The starting design is a nanobody modelled against a PPM-type phosphatase domain-containing protein from Eisenbacteria bacterium. All structures and binding effects described here are computed, not measured.

Target: MQRDLLPVTPRVPGYTIHAFLESCYEVGGDLYDFRVGGDGVVLLMVGDVTGKGMGAALLMSSFLASARVLYESYTDPAEFAARLGAIINRSTDSKRFVTGFVGRLDPTTHALTYVNAGHPPPLLIRDGKLRELQSTGIPFGVLPQFPYEARTVTMEAGEVLALFSDGIPEAQRGEELFGDERVREAMIEAAASSDLPRMREKIVERVRGFEGESPRSDDITLVLVRRD

Starting binder: QVQLVESGGGLVQAGGSLRLSCAASERTFGSRAEGWFRQAPGKEREFVAAIVWSRGFRDYADSVKGRFTISRDNNKNTISLQMNSLKPEDTAVYYCAALSNGGWGSLRRWFLHWGQGTQVTVSS

Backbone model:
């Protein structure tokens, strides 16, 4: 039901994209979205609403709808993020906000300009090395106005951008979390795969293998973007 | 768990000043933003002022710009709101708030903590 709101991955010349979302509840707070403009520039977004249940799902739907309206007017990530954050602030109770990553990818220059609003840092992976796209601001909806900063990186040929939700590093085996080091190791090892669906499979297998018989505690979202 | 305690509220005549303070029960290590909100009777809680540590960013509601100043004392783990040229419209319960994060490698949860509030009453 909720996954019916999520887009089919777009065709972007020079890039391969694979998206995966698995909810641990019937409704969840994880999302991703894509928009390809008439100029071929791609907006990509992942987000995670705080909390569980119907309240989180309603905020997630509002966030996605608001983002899709804003795409029509605001393709600069900093401006987009500032407006989205203000909209979410007006919509939330005092205990909810949205962590998110908003990226603008120009497939002709390979420039990725982004805002990371408190989301787990996405990884750029190439030849066994990682670059982390650190937070550039607070989560959406915390303040009524916040001037987000954008950063720009250039994606290298063969490089994979991995966007993921907390469900991966926070996967549990008893009291032990999968943790950031295992995420980095899993991403590097899986990035050697022949294709992105296989990379995703390996990452998910590592996480589920770690959990063993433990119940999953959160949604799993993984969006992989490779510069071919 | 972080607990926030406001102090410095009270009754003051219009044109006067008050200084509010907010102390955290433990270090707000990992805190990304702190601020003040207020709620007048019959109205929704509204933003007053905020400071974002990592950016040196400060912002104020239009209604208080030039009159109120937010500051932070890292050594005392407190934030303050200096309120000058007070008006009857500033009468409200003032709440301290702090945004914290548990850090990488454990739980990466963001928490928005609220104080219990302190009454400010401005008489004409």
């Amino acid at each position: 039901m909720q996954r019916d709101l999520l887009p089919v991955t777009p065709r972007v010349p020079g890039y391969t994209i694979h998206a995966f979302l698995e909810s641990c509840y019937e409704v969840g707070g994880d999302l991703y979205d894509f928009r390809v403009g008439g100029d071929g520039v791609v907006l990509l977004m992942v987000g995670d609403v705080t909390g569980k249940g119907m309240g989180a799902a309603l905020l997630m739907s509002s966030f996605l709808a608001s983002a899709r309206v804003l795409y029509e007017s605001y393709t600069d990530p900093a401006e987009f993020a500032a407006r989205l954050g203000a909209i979410i602030n007006r919509s939330t109770d005092s205990k909810r906000f949205v962590t998110g990553f908003v990226g603008r990818l120009d497939p002709t220059t390979h420039a990725l300009t982004y805002v990371n609003a408190g989301h787990p840092p996405p990884l750029l992976i190439r030849d066994g090395k990682l670059r982390e796209l650190q937070s550039t601001g607070i989560p959406f909806g915390v303040l009524p106005q916040f001037p987000y900063e954008a950063r720009t990186v250039t994606m290298e040929a063969g490089e994979v951008l991995a966007l993921f939700s907390d469900g991966i590093p926070e996967a549990q085996r008893g009291e032990e979390l999968f943790g950031d080091e295992r995420v980095r190791e899993a991403m590097i090892e899986a990035a050697a795969s022949s294709d992105l669906p296989r990379m995703r499979e390996k990452i998910v297998e590592r996480v589920r293998g770690f959990e063993g018989e433990s119940p999953r505690s959160d949604d799993i979202t993984l969006v992989l973007v490779r510069r071919d | 768990q972080v607990q926030l305690v406001e102090s410095g509220g009270g009754l003051v005549q219009a044109g006067g000043s008050l200084r509010l303070s907010c102390a955290a029960s433990e270090r707000t290590f990992g805190s990304r933003a702190e601020g003040w909100f207020r709620q007048a009777p019959g109205k929704e809680r509204e933003f007053v002022a905020a400071i974002v540590w990592s950016r040196g960013f400060r912002d104020y509601a239009d209604s208080v710009k030039g009159r109120f100043t937010i500051s932070r004392d890292n050594n005392k783990n407190t934030i303050s709101l200096q309120m000058n040229s007070l008006k009857p419209e500033d009468t409200a319960v003032y709440y301290c708030a702090a945004l914290s994060n548990g850090g990488w490698g454990s739980l990466r949860r963001w928490f928005l903590h609220w104080g219990q509030g302190t009454q400010v009453t401005v008489s004409s």

Numbering runs sequentially along each chain, not by an antibody scheme. The binder's CDR2 and framework Phe47 lie against a target loop spanning Leu143 to Glu149. Its CDR3 reaches across the target's Phe97, Ile138, Pro139 and Asp180. Each trial swaps binder residues in the incumbent, the best design so far.

Does swapping Arg109 to Lys and Leu112 to Ile leave the target bound more firmly? These CDR3 residues graze the target's Glu170 and Ser94, respectively. No, less firmly, by prediction. The variant has no reliable pose, and such faint original contacts do not explain why.

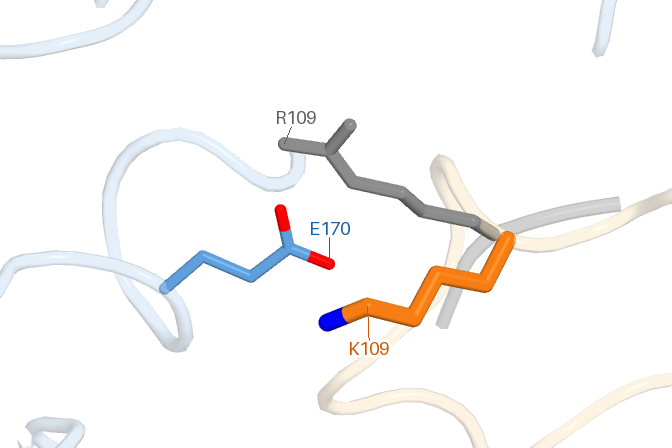
Arg109 to Lys near the target's Glu170, with the old side chain gray, the new orange and target residues blue, as in all close-ups. Each close-up shows one of several predicted models, with close polar atoms joined by dashes; the description keeps to bonds found in a majority of the models.

Leu99 to Val: keep or toss? This CDR3 leucine nestles against the target's Phe97, Ile138 and Val142. Toss; predicted binding worsens sharply. No dependable pose emerges, perhaps because the shorter valine cannot reach across this hydrophobic patch.

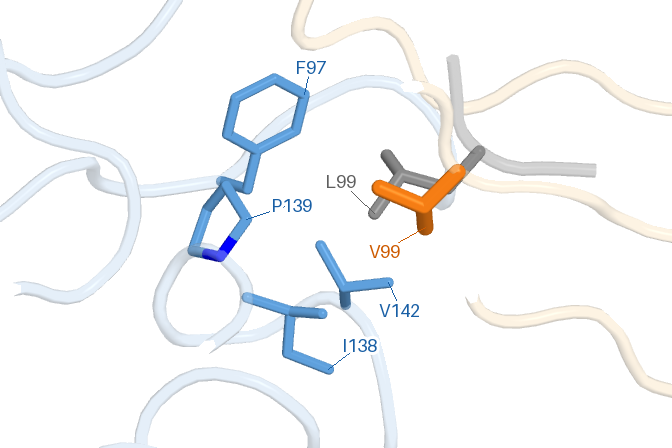
Leu99 to Val beside the target's Phe97, Ile138 and Val142.

What would you expect Phe29 to Asp to do to binding? This CDR1 residue makes no lasting target contact. Probably strengthen it, and this becomes the incumbent. Aspartate makes no lasting contact either, so any benefit is presumably indirect. In the updated model, the binder's Arg109 forms salt bridges with the target's Asp166, Glu170 and Asp218, while its Trp104 loses steady contact.

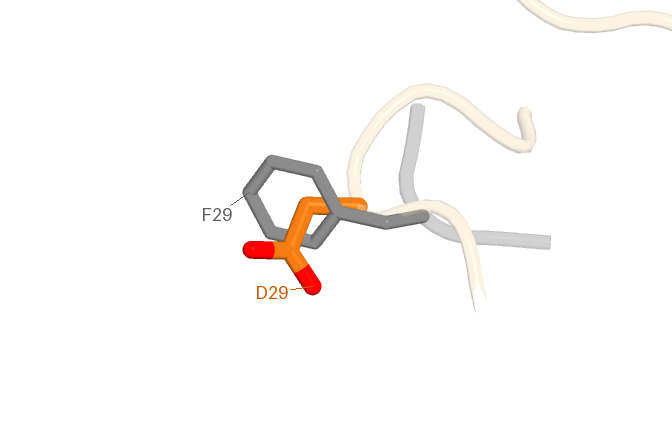
Phe29 to Asp, with no target residue near enough to draw.

After Phe57 to Trp and Arg109 to Leu, is the target bound more or less avidly? Phe57, in CDR2, rests on the target's Phe146 and Pro147, and Arg109 holds those salt bridges. Less avidly, the model suggests. Trp57 adds contact with the target's Leu143 and Gln145, but the binder's Phe47 loses Leu143. Leu109 still touches Glu170 but cannot form salt bridges, which may be the cost.

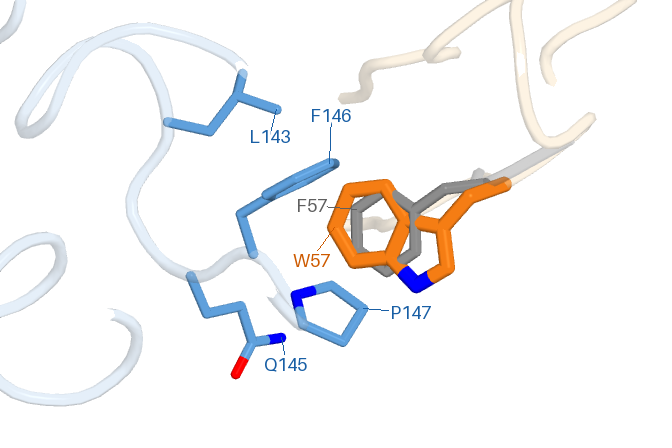
Phe57 to Trp beside the target's Leu143, Gln145, Phe146 and Pro147.

Should Val52 to Ser, Arg55 to Gly and Trp104 to Ile boost binding? In CDR2, Val52 touches the target's Ile138 and Phe146, while Arg55 leans on Phe146, hydrogen-bonds to Pro147's backbone and pairs with Glu149. Trp104 has no steady partner. No, expect a steep decline. The pose becomes uncertain, plausibly because CDR2 gives up both nonpolar packing and polar bonds.

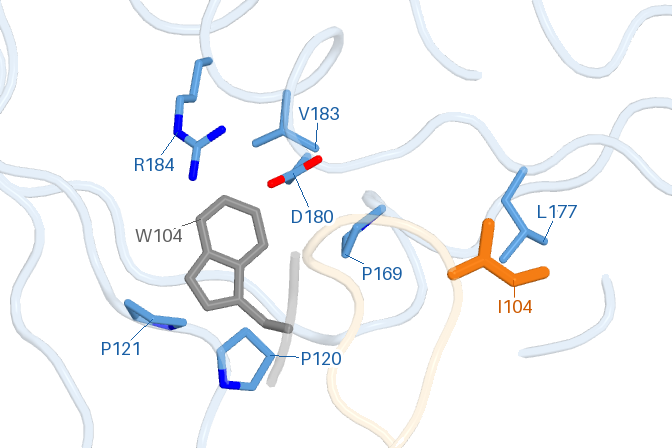
Trp104 to Ile, overlaid on the earlier pose near the target's Pro120, Pro121 and Asp180.

What happens when the binder carries Ala50 to Ile, Trp110 to Met and Leu112 to Val? Ala50, in CDR2, touches the target's Leu143, and Leu112 brushes Ser94 and Phe97. Trp110, in CDR3, lies against the target's Phe97, Gly118 and Pro139, hydrogen-bonding to Gly118's backbone. Predicted binding deteriorates. In a different pose, Ile50 meets the target's Ile138, Met110 meets Thr50 and Phe97, and Val112 lies along Lys95 to Phe97, bonding backbone to backbone with Lys95. These contacts may not compensate for the lost tryptophan.

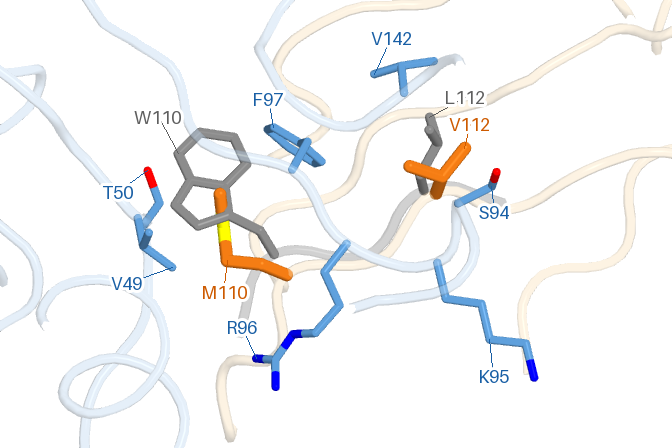
Trp110 to Met and Leu112 to Val near the target's Thr50, Lys95 and Phe97, with the old binder overlaid on the new pose.

Do Val52 to Thr and Trp104 to Ile hold the target more firmly than the incumbent does? Val52 sits against the target's Ile138 and Phe146; Trp104 lacks steady contact. No, the modelled grip is looser. Thr52 retains only Phe146, Ile104 finds no partner, and the binder's Phe47 loses Leu143. A hydroxyl may suit this nonpolar spot poorly, though neither swap is tested alone.

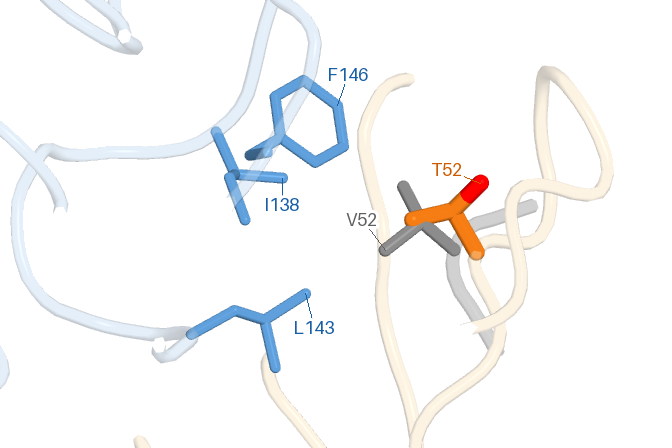
Val52 to Thr beside the target's Ile138, Leu143 and Phe146.

Keep or toss Trp110 to Leu? The tryptophan spans the target's Phe97, Gly118 and Pro139. Toss; computed binding falls greatly. No convincing pose remains. Leucine is hydrophobic too, but probably lacks what matters here: a broad ring and an NH to donate to Gly118's backbone.

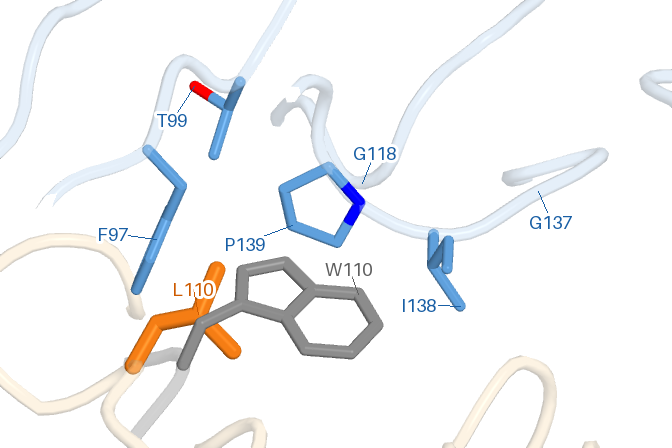
Trp110 to Leu among the target's Phe97, Gly118 and Pro139.

What might Arg109 to Asn and Trp110 to Ile do to binding? Arg109 engages the target's acidic cluster, and Trp110 the surface around Gly118. Probably weaken it greatly. The model finds no settled pose. Losing the ring could suffice, judging by Leu110, so the cost of losing the charge is unclear.

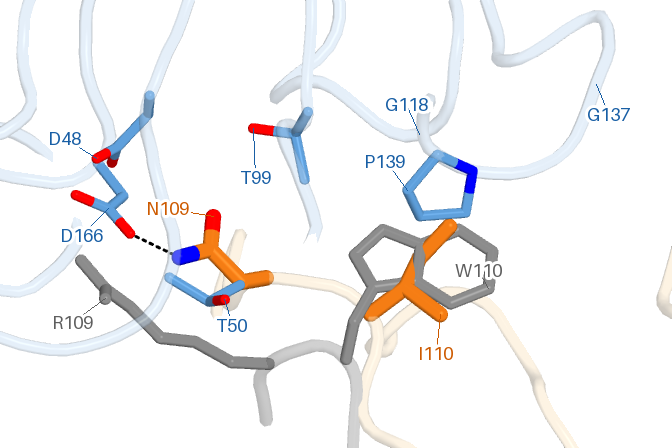
Trp110 to Ile and Arg109 to Asn near the target's Gly118, Pro139 and Asp166.

With Val52 to Trp, Arg55 to Lys and Leu112 to Asn, is binding more or less avid? Val52 and Arg55 flank the target's Phe146, Arg55 also bonds with Pro147 and Glu149, and Leu112 skims Ser94 and Phe97. Far less avid, the prediction says. No trustworthy pose appears. Tryptophan may crowd valine's space and lysine may not reproduce arginine's bonds, but the effects cannot be separated.

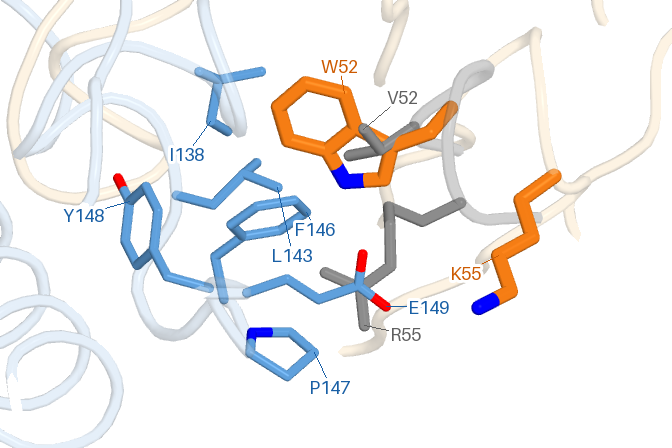
Arg55 to Lys and Val52 to Trp, overlaid on the earlier pose near the target's Phe146, Pro147 and Glu149.

Is a boost likely from Arg55 to Trp, Phe57 to Ser and Leu107 to Phe? The first two grip the target's Phe146 and Pro147, Arg55 also pairs with Glu149, and Leu107, in CDR3, touches Leu177. No, expect a decline. The pose shifts: Trp55 lies along the target's Thr136 to Ile138, hydrogen-bonding to Thr136's backbone, and Phe107 meets Pro121, Phe164, Pro169, Asp180 and Val183. Ser57 has no steady contact. Releasing CDR2's original grip probably outweighs the new packing.

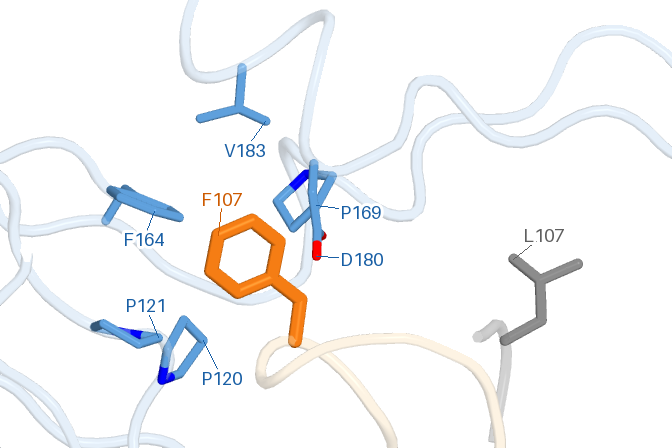
Leu107 to Phe near the target's Pro121, Phe164 and Pro169, with the old binder overlaid on the new pose.

How does binding respond to Trp104 to Arg and Arg109 to Lys? Trp104 has no regular partner, while Arg109 pairs with the target's Asp166, Glu170 and Asp218. It probably improves, and both swaps join the incumbent. Lys109 keeps the bridges to Asp166 and Glu170; Arg104 makes no steady contact. Extra positive charge near an acidic surface might help, but the contacts do not explain the gain. Lys109 also appeared in the first trial, so that decline may reflect Ile112 or the different background.

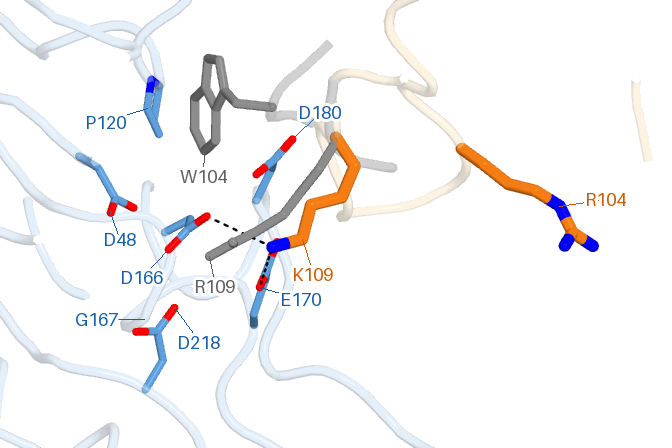
Arg109 to Lys and Trp104 to Arg near the target's Asp166, Glu170, Asp180 and Asp218.

Does Leu99 to Asp secure the target more firmly? The leucine now rests on the target's Ile138 and Val142. No, far less firmly in the model. There is no credible pose. Aspartate is short, like valine, and would also bury a charge against nonpolar side chains.

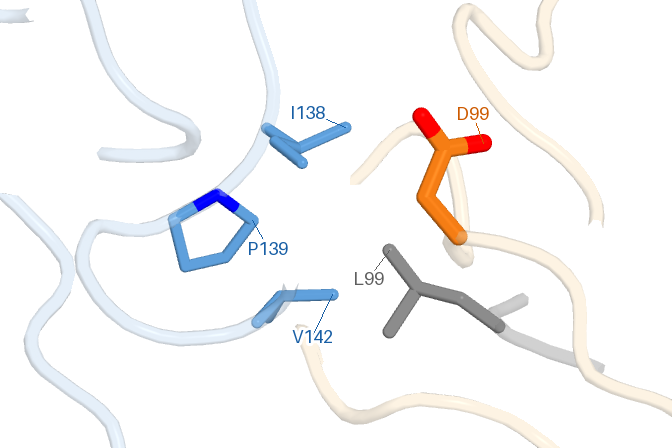
Leu99 to Asp beside the target's Ile138, Pro139 and Val142.

Is Phe57 to Arg one to keep or toss? The ring lies on the target's Phe146 and Pro147. Toss; predicted binding is much worse. Arg57 retains only Pro147, while the binder's Val52 loses Ile138 and its Asp59 loses a hydrogen bond and packing with Gln145. A flexible, charged chain seems a poor substitute for ring-on-ring contact.

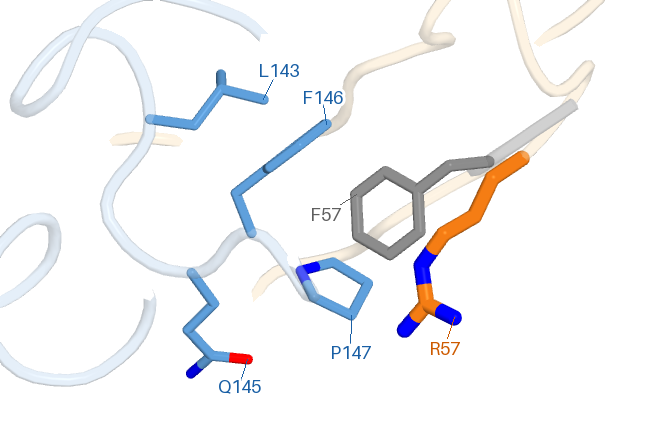
Phe57 to Arg beside the target's Gln145, Phe146 and Pro147.

What would you expect from Arg32 to Val, Ser106 to Gly and Leu107 to Phe? Arg32, in CDR1, has no steady contact; in CDR3, Ser106 grazes the target's Gly179 and Asp180, and Leu107 touches Glu170 and Leu177. Probably stronger binding, and all three are kept. Gly106 forms a backbone-to-backbone hydrogen bond with the target's Asp180, Phe107 covers Asp166, Pro169 and Glu170, and Val32 brushes Ile138. The binder's Trp114 gains Ser94, while its Val52 loses Ile138. Glycine may let the loop settle closer, and Phe107 may fit better with CDR2 intact, but no swap earns sole credit.

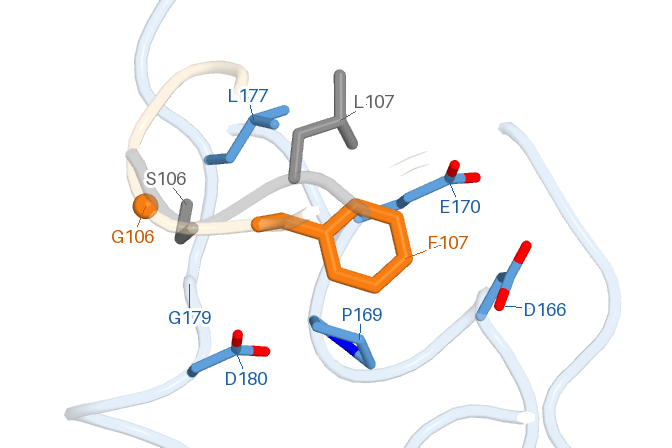
Leu107 to Phe and Ser106 to Gly near the target's Asp166, Pro169, Glu170 and Asp180.

That design is the overall best, with a confidently modelled interface and far better predicted binding than the start. It carries Asp29, Val32, Arg104, Gly106, Phe107 and Lys109.

Final binder: QVQLVESGGGLVQAGGSLRLSCAASERTDGSVAEGWFRQAPGKEREFVAAIVWSRGFRDYADSVKGRFTISRDNNKNTISLQMNSLKPEDTAVYYCAALSNGGRGGFRKWFLHWGQGTQVTVSS

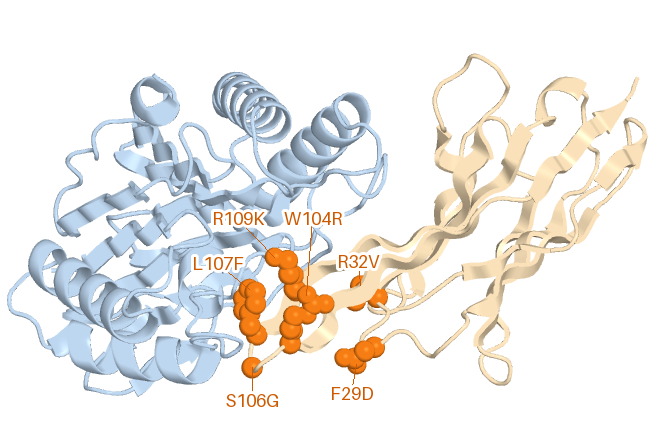
The final complex, with the target pale blue, the binder pale orange and side chains that differ from the start as orange spheres.

For this target, the predictions most clearly favor three hydrophobic binder anchors: Leu99 reaching the target's Ile138 and Val142, Trp110 covering Phe97 and Pro139 while bonding to Gly118, and aromatic Phe57 on Phe146 and Pro147. They argue against shortening Leu99, replacing Trp110's ring, or putting charge at 99 or 57.

On evidence from combined swaps, they also favor small, nonpolar Ala50 and Val52 by the target's Leu143 and Phe146, Arg55 facing Glu149, a positive residue at binder position 109 facing Glu170, and Gly106 with Phe107 near the target's Asp180 and Pro169. Every variant altering the binder's Leu112 fares worse, though it is never changed alone. The predicted gains come from varying CDR1 and binder positions 104 to 109 while leaving the anchors in place.